The surface this nanobody covers on its target, a blue (type 1) copper domain-containing protein, has an acidic loop region on one side and a patch of small and nonpolar residues on the other.

Target sequence: MYATYRITILAGVIALGMTSQASWAEQTDNATLLSDSIQLGTHTVKAGRITLEVKNAADNNMEHELVVLKTDLSDDALPVSKGQVLERRLNKIGEVEDIAPGKSKRVSFKLAPGHYALICNKAGHYAAGMHTVLVVTP

Starting nanobody: EVQLVESGGGLVQAGGSLRLSCAASGSIFDNYVSRWYRQAPGKQRELVASITVSGRTNYVDSVKGRFTISRDNAENTLYLQMNSLKPEDTAVYYCWDLRLGSDFRVYWGQGTQVTVSS

Predicted structure:
């Protein structure tokens, strides 16, 4: 006499481990690149994915870039050599290069809480005033 | 080589006016940004005003509405019109010029004294 077995399908609730995952907010900000300044739509954002619309205002005929640096230094007191910020001495998050006059580029960064300097690092442009601050809150 | 020469400083009563000039000498003048700085006794040099090649201007808050920066490109001359002068405007004023050609260059003037008596 052979034993017959039946698989009972338990409608088991799979207990998914409740891992606390920080949900990063999605935000958009504008960065207007001028020959002597960088103008932001807002200087404070929450931590998470931040999308920047970066526009060269074409107030001159120069290309610009946007470099994102995480630093506690004042944006006007970054280490400089020969008209350029020494990015290798800083925590570079990323950059948007080669923005022609009147053109825009869209870029996203994942930003942790802290202080950030945003600069153009074409030779002489930082010295001309192309720097600003972004504060990222928790 | 470019040299910057300031003029127009002097002694003036509070409420008075002065116009500073900064003339460029030497070869071709190819300006990117021009500025006026000032340094009061015992203080660090501070930005006063700036003007871009397109004519956009910026001012420190303490001088807004009283000072006007301008540039005459035909004469290679930067100006600072200073109205409603106050004793706290007393400083040495310096012009500053950033050139971007094939290379990065910054030029400073020698400075001109402005003294505002009460």
């Amino acid at each position: 006499m052979y034993a017959t077995y039946r698989i009972t399908i338990l409608a088991g609730v799979i207990a998914l481990g409740m891992t606390s995952q920080a949900s990063w907010a999605e935000q958009t900000d504008n960065a207007t690149l001028l020959s002597d300044s960088i103008q932001l739509g807002t200087h404070t954002v929450k931590a998470g994915r931040i999308t920047l619309e970066v526009k060269n205002a074409a107030d001159n005929n120069m290309e610009h870039e946007l470099v994102v640096l995480k630093t506690d230094l004042s944006d006007d007191a970054l280490p400089v050599s020969k008209g350029q910020v020494l990015e290798r001495r800083l925590n570079k998050i990323g950059e948007v290069e080669d923005i022609a006059p009147g053109k825009s580029k869209r870029v996203s960064f994942k930003l942790a809480p802290g202080h950030y300097a945003l600069i153009c690092n074409k030779a002489g442009h930082y010295a001309a005033g192309m720097h600003t601050v972004l504060v990222v809150t928790p | 080589e470019v040299q910057l020469v300031e003029s127009g400083g002097g002694l003036v009563q509070a409420g008075g006016s002065l116009r500073l000039s900064c003339a460029a000498s030497g070869s071709i003048f190819d300006n990117y940004v021009s500025r006026w700085y000032r340094q009061a006794p015992g203080k660090q040099r501070e930005l006063v005003a700036s003007i871009t090649v397109s004519g956009r201007t910026n001012y420190v808050d303490s001088v807004k509405g009283r000072f006007t920066i301008s540039r005459d490109n035909a004469e290679n001359t930067l100006y600072l019109q200073m109205n409603s002068l106050k004793p706290e405007d007393t400083a040495v004023y310096y012009c500053w010029d950033l050139r971007l050609g094939s290379d990065f260059r910054v030029y400073w003037g020698q400075g001109t004294q402005v003294t505002v008596s009460s």

Residues are numbered sequentially along each chain, not by an antibody scheme. At the start, the binder's CDR2 faces target D36 and D59, while CDR1 and CDR3 cover target M62, G124, A127 and A128. All structures and changes in binding described here are computed from predicted interfaces, not measured. Replacements are always in the binder, and each variant is compared with the parent sequence, the best design so far.

## Variant 1: CDR1 and CDR3

With D30->P and L100->I, the modelled interaction gets stronger. Position 30 has no steady target contact either way. Binder L100 lies against target M62, and isoleucine, which branches closer to the backbone, also reaches target G124. Binder F104 meanwhile loses target A127. A better fit at 100 is plausible, though proline could also help by stiffening CDR1. Both replacements are carried forward.

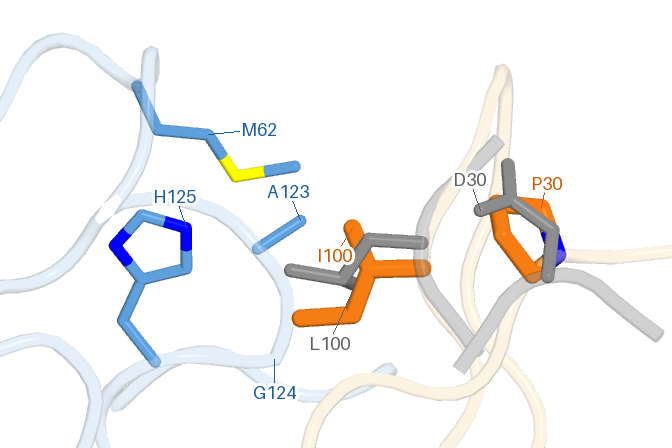
L100->I and D30->P near target M62, G124 and H125, with old side chains gray, new ones orange and target residues blue. Here and below, any dashes link polar atoms that lie close in one sampled model; the text goes by what most predictions agree on, which may be fewer bonds.

## Variant 2: positions 32, 35 and 58

The combination Y32->W, R35->L and N58->W is strongly disfavored by the calculation, which cannot place the binder reliably. In the parent, Y32 hydrogen-bonds to target N60 and the S35 backbone, and R35 to the backbone of target A127 and A128. Leucine's side chain cannot make such bonds, and the tryptophans add bulk, including at 58, which only grazed target D36.

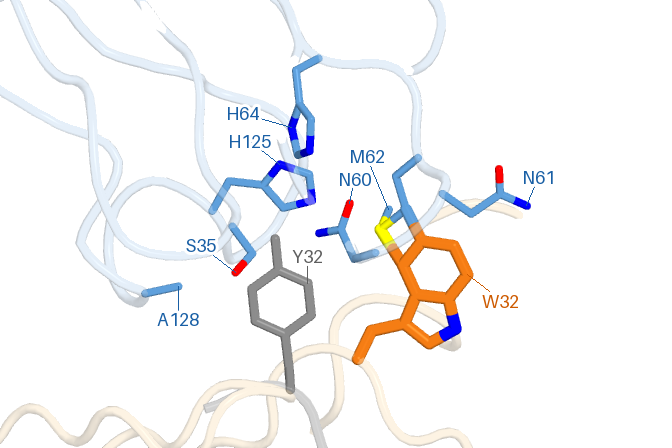
Y32->W among target S35, N60, M62 and A128.

## Variant 3: positions 32 and 50

Y32->L with S50->K scores far below the parent, and no dependable pose emerges. Leucine lacks the hydroxyl and ring that binder Y32 presents to target S35, N60 and M62. Lysine might seem to suit nearby target D36, but it may need more room than serine leaves.

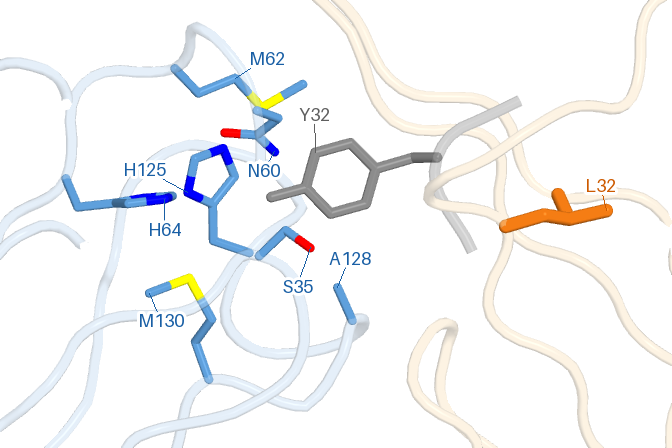
Y32->L beside target S35, N60, M62 and A128.

## Variant 4: positions 35 and 96

R35->Y and W96->M make the modelled interaction much weaker, leaving the pose uncertain. Binder W96 only brushes target A127, but a large ring may support the binder's own structure. A rigid tyrosine at 35 may also fail to reproduce arginine's hydrogen bonds to the target backbone.

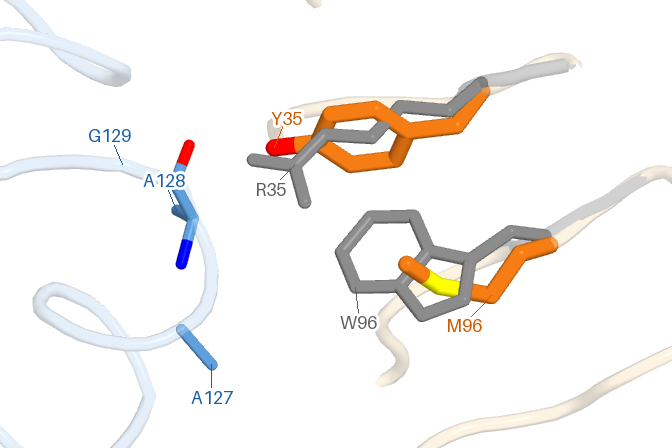
R35->Y and W96->M laid onto the parent's pose, near target A127, A128 and G129.

## Variant 5: all three CDRs

Y32->A, S54->R and V106->E together score above the parent. Alanine gives up the tyrosine's hydrogen bonds and keeps only a light touch on target A128. Binder S54 hardly met target D59, whereas arginine lies along target L34 and D36 and forms a salt bridge with D36. Position 106 stays out of steady contact.

The pose shifts. Binder T52 gains a hydrogen bond to target D36, R56 gains one to that residue's backbone, and I100 reaches target H125. Binder R35 loses its bond to target A128, and R56 leaves target L34. The tyrosine is dispensable in this combination, perhaps because the smaller residue lets CDR2 settle around the aspartate. This becomes the parent sequence.

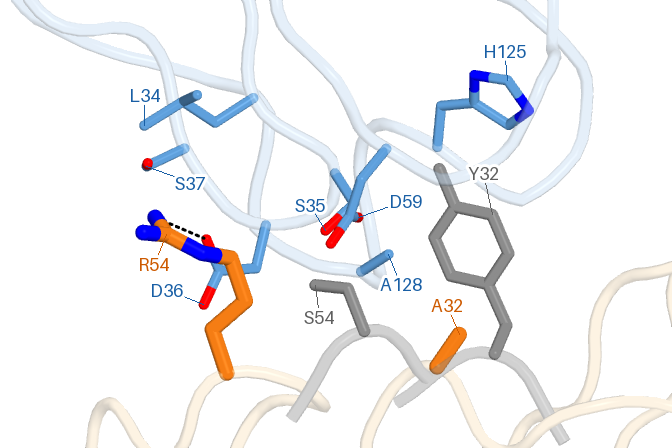
Y32->A and S54->R with target L34, D36, D59 and A128.

## Variant 6: positions 32, 98 and 100

The calculation heavily disfavors A32->N, L98->R and I100->Y, and finds no convincing placement. Parent L98 rests against target G124 and A127, and I100 against target M62, G124 and H125. A charge and a large ring may both fit poorly on this close, largely nonpolar patch; asparagine's share is unknown.

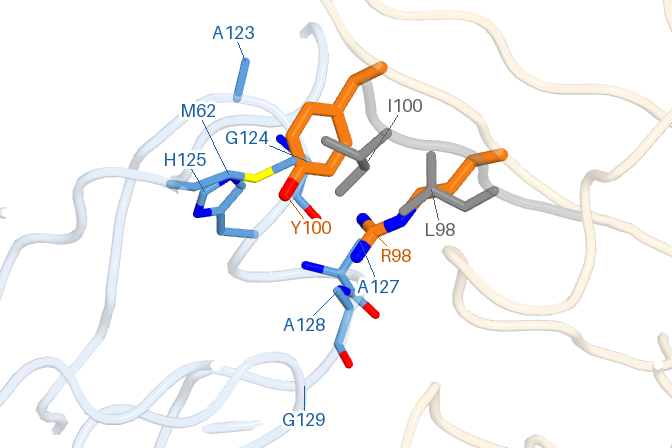
I100->Y and L98->R laid onto the parent's pose, near target M62, G124, H125 and A127.

## Variant 7: positions 35 and 98

With R35->K and L98->I, the modelled interaction gets weaker. Lysine keeps the charge but loses the hydrogen bond to the target A127 backbone. Isoleucine only skims target G124, A127 and A128, where leucine sat firmly against G124 and A127. Both replacements are conservative, which suggests that reach and shape matter here.

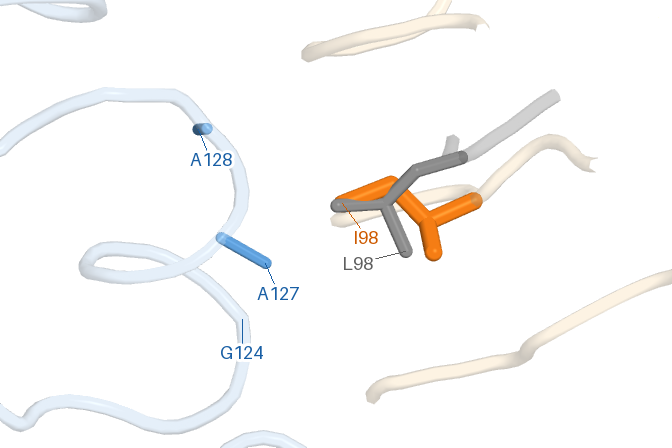
L98->I opposite target G124, A127 and A128.

## Variant 8: positions 32, 33 and 98

A32->G, V33->L and L98->V score well below the parent, without a trustworthy pose. Glycine may loosen CDR1, leucine may crowd target A128 where binder V33 fits, and valine at 98 may fall short of target G124 and A127. These effects cannot be separated.

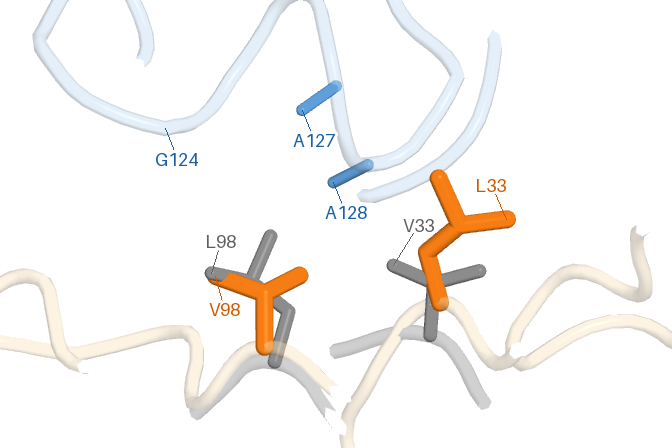
V33->L and L98->V near target G124, A127 and A128.

## Variant 9: positions 54, 56 and 101

For R54->H, R56->P and G101->Y, the modelled interaction is far weaker and the binder's position is unresolved. Histidine is shorter than arginine and usually neutral, so it is unlikely to keep the salt bridge to target D36. Proline cannot donate a hydrogen bond to that residue's backbone, and tyrosine adds bulk where binder G101 just meets target M62.

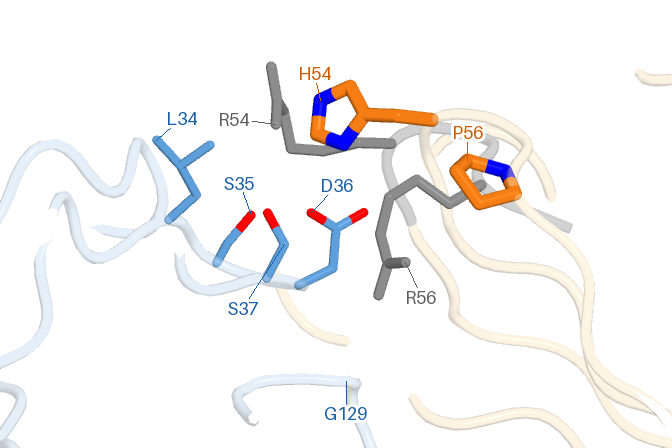
R54->H and R56->P beside target L34, D36 and S37.

## Variant 10: positions 58, 104 and 105

N58->K, F104->Y and R105->Y are favored by the calculation. Binder N58 had no steady partner, but the longer, positive lysine forms a salt bridge with target D76. Y104 keeps phenylalanine's contacts with target K82, G83, A123 and G124 and adds hydrogen bonds to the K82 and G83 backbone, as a hydroxyl allows. Position 105 has no lasting contact before or after. Either new interaction could explain the gain, and all three replacements enter the parent sequence.

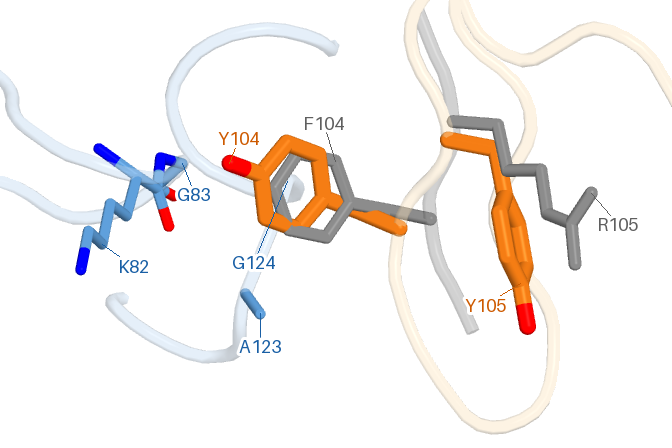
F104->Y and R105->Y with target K82, G83, A123 and G124.

## Variant 11: positions 52, 100 and 104

T52->S, I100->Y and Y104->F score far below the parent and yield no reliable complex. Serine lacks the methyl group of binder T52, which sits against target D36, and phenylalanine removes the newly gained hydroxyl. Tyrosine at 100 again accompanies a large loss, hinting at limited room near target M62, though it is never tried alone.

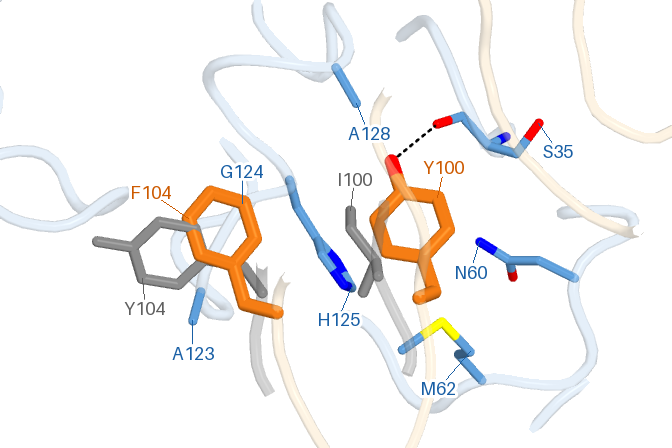
I100->Y and Y104->F near target M62, A123, G124 and H125.

## Variant 12: positions 56, 100 and 104

The set R56->K, I100->V and Y104->W is disfavored by the calculation. K56 still bonds to the target D36 backbone but loses target S37, and the shorter V100 no longer reaches target H125. W104 covers the same residues as tyrosine without its hydrogen bonds. A new salt bridge from binder R54 to target D59 apparently does not compensate.

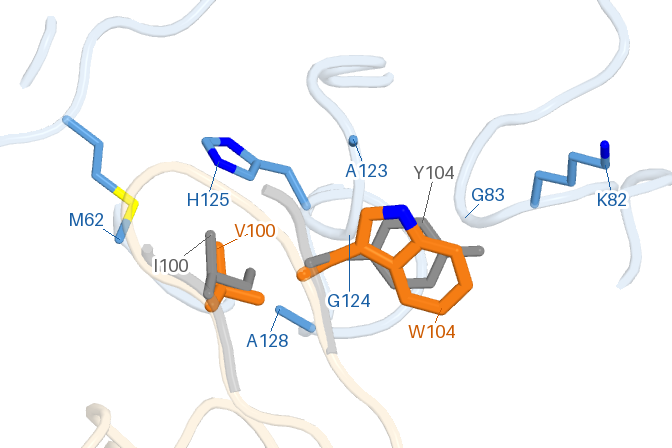
Y104->W and I100->V against target M62, K82, G83 and H125.

## Variant 13: positions 33, 54 and 98

V33->I, R54->K and L98->K greatly weaken the modelled interaction, and the pose becomes uncertain. Lysine at 54 stays positive but lacks arginine's broad, flat end for pairing with target D36. At 98 it brings charge to target G124 and A127, which offer no countercharge, while I33 adds bulk by target A128.

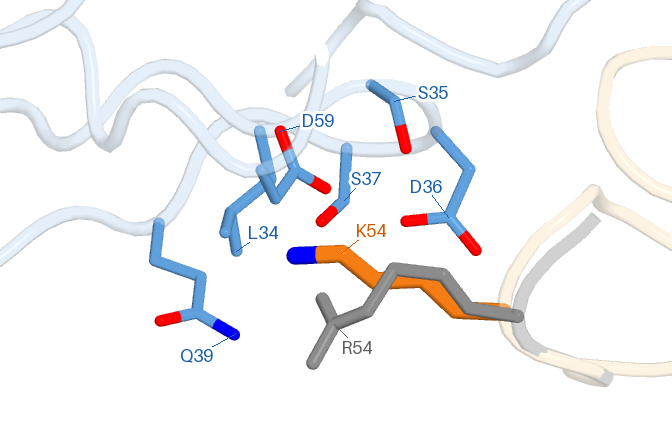
R54->K laid onto the parent's pose, near target L34, D36 and D59.

## Variant 14: positions 54, 58 and 104

Restoring starting residues through R54->S, K58->N and Y104->F scores far below the parent. S54 hydrogen-bonds to target D36, but the salt bridges to target D36 and D76 vanish, as do the hydrogen bonds from 104. In the shifted pose, binder R56 loses target D36 and S37, and L98 trades target G124 for A128. The three parent residues evidently matter as a group.

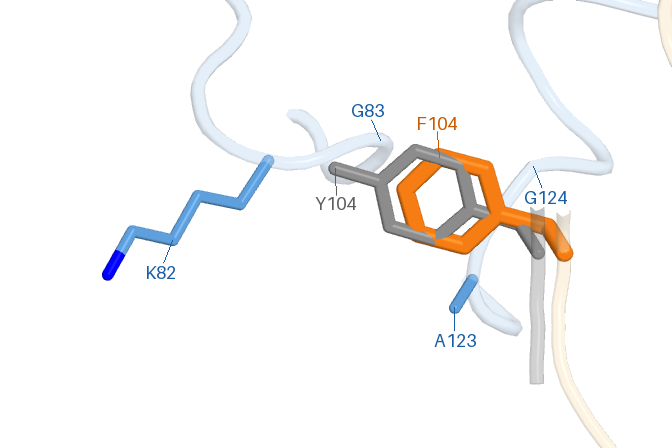
Y104->F beside target K82, G83, A123 and G124.

## Variant 15: positions 52, 58 and 98

T52->I, K58->R and L98->R are strongly disfavored, and the binder adopts a different pose. I52 has no hydroxyl for target D36 and now just brushes target D76 and A77. R58 bonds to the D76 backbone in place of the salt bridge, while R98 leaves target G124 and A127 to pair with target D75. A new salt bridge can thus accompany a poorer prediction when established contacts are abandoned.

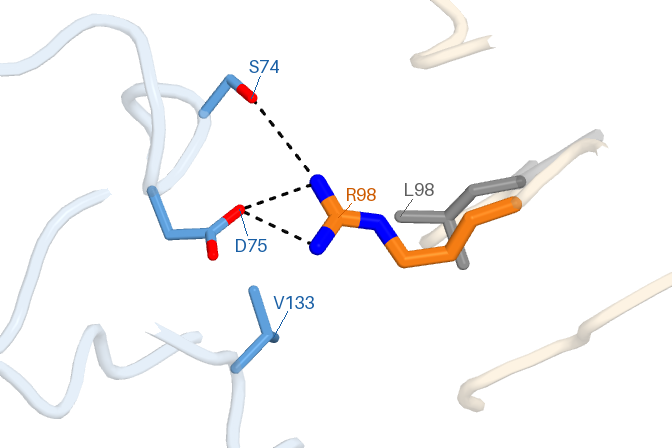
L98->R near target S74, D75 and V133, with the old binder laid onto the new pose.

## Variant 16: positions 33, 54 and 55

With V33->I, R54->F and G55->Y, the modelled interaction gets much weaker. I33 keeps target A128 and adds target D36, but uncharged F54 moves to target D59 and N60, and Y55 finds no steady partner. As the pose shifts, binder R56 forms salt bridges with target D36 and D59, and L98 gains target A128. However, the T52 and R56 hydrogen bonds to D36 are lost, along with R56's contact with target S37. The exact arrangement around D36 seems to matter more than charge pairing alone.

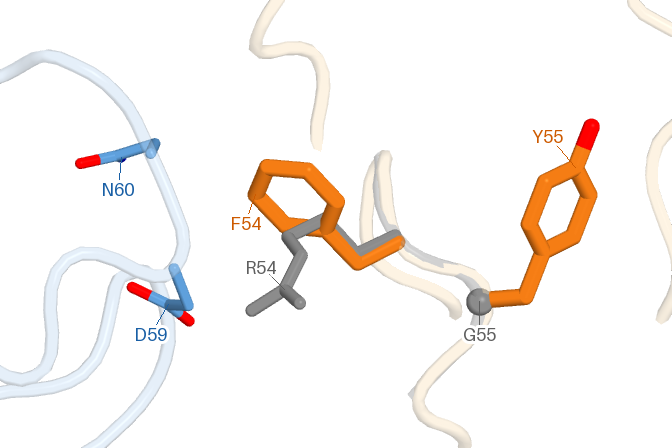
R54->F and G55->Y near target D59 and N60, with the old binder laid onto the new pose.

## What this target wants

The best design is variant 10, which scores far above the start and has a confidently predicted interface. It carries D30->P, Y32->A, S54->R, N58->K, L100->I, F104->Y, R105->Y and V106->E.

Final nanobody: EVQLVESGGGLVQAGGSLRLSCAASGSIFPNAVSRWYRQAPGKQRELVASITVRGRTKYVDSVKGRFTISRDNAENTLYLQMNSLKPEDTAVYYCWDLRIGSDYYEYWGQGTQVTVSS

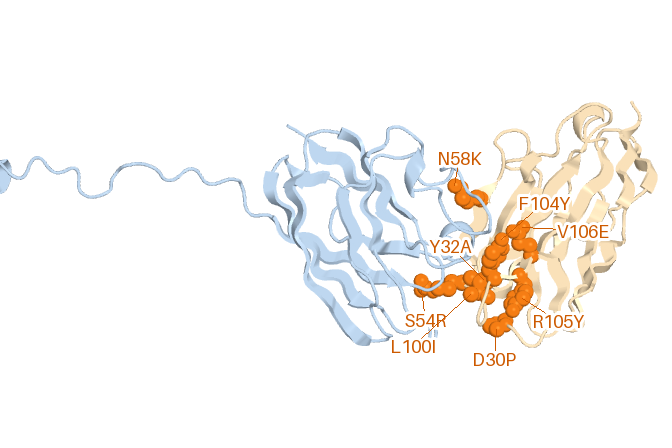
The whole final complex, with the target pale blue, the binder pale orange and side chains that differ from the start as orange spheres.

Because replacements came in groups, each preference is an inference. On the acidic side, the predictions favor surrounding target D36 with a small hydroxyl-bearing residue at binder 52 and arginines at 54 and 56, while lysine at 58 reaches target D76.

On the other side they favor closely fitted aliphatic residues: binder V33 against target A128, L98 against target G124 and A127, and I100 against target M62, G124 and H125, with alanine sufficient at 32. Exposed target backbone suits hydrogen-bond donors, namely binder R35 for target A127 and Y104 for target K82 and G83.

The predictions argue against charge at 98, a large ring at 100, loss of the hydroxyl at 104 and loss of arginine at 35 or 54. Even similar side chains deserve caution at these positions, where length and branching appear to count as much as chemical class.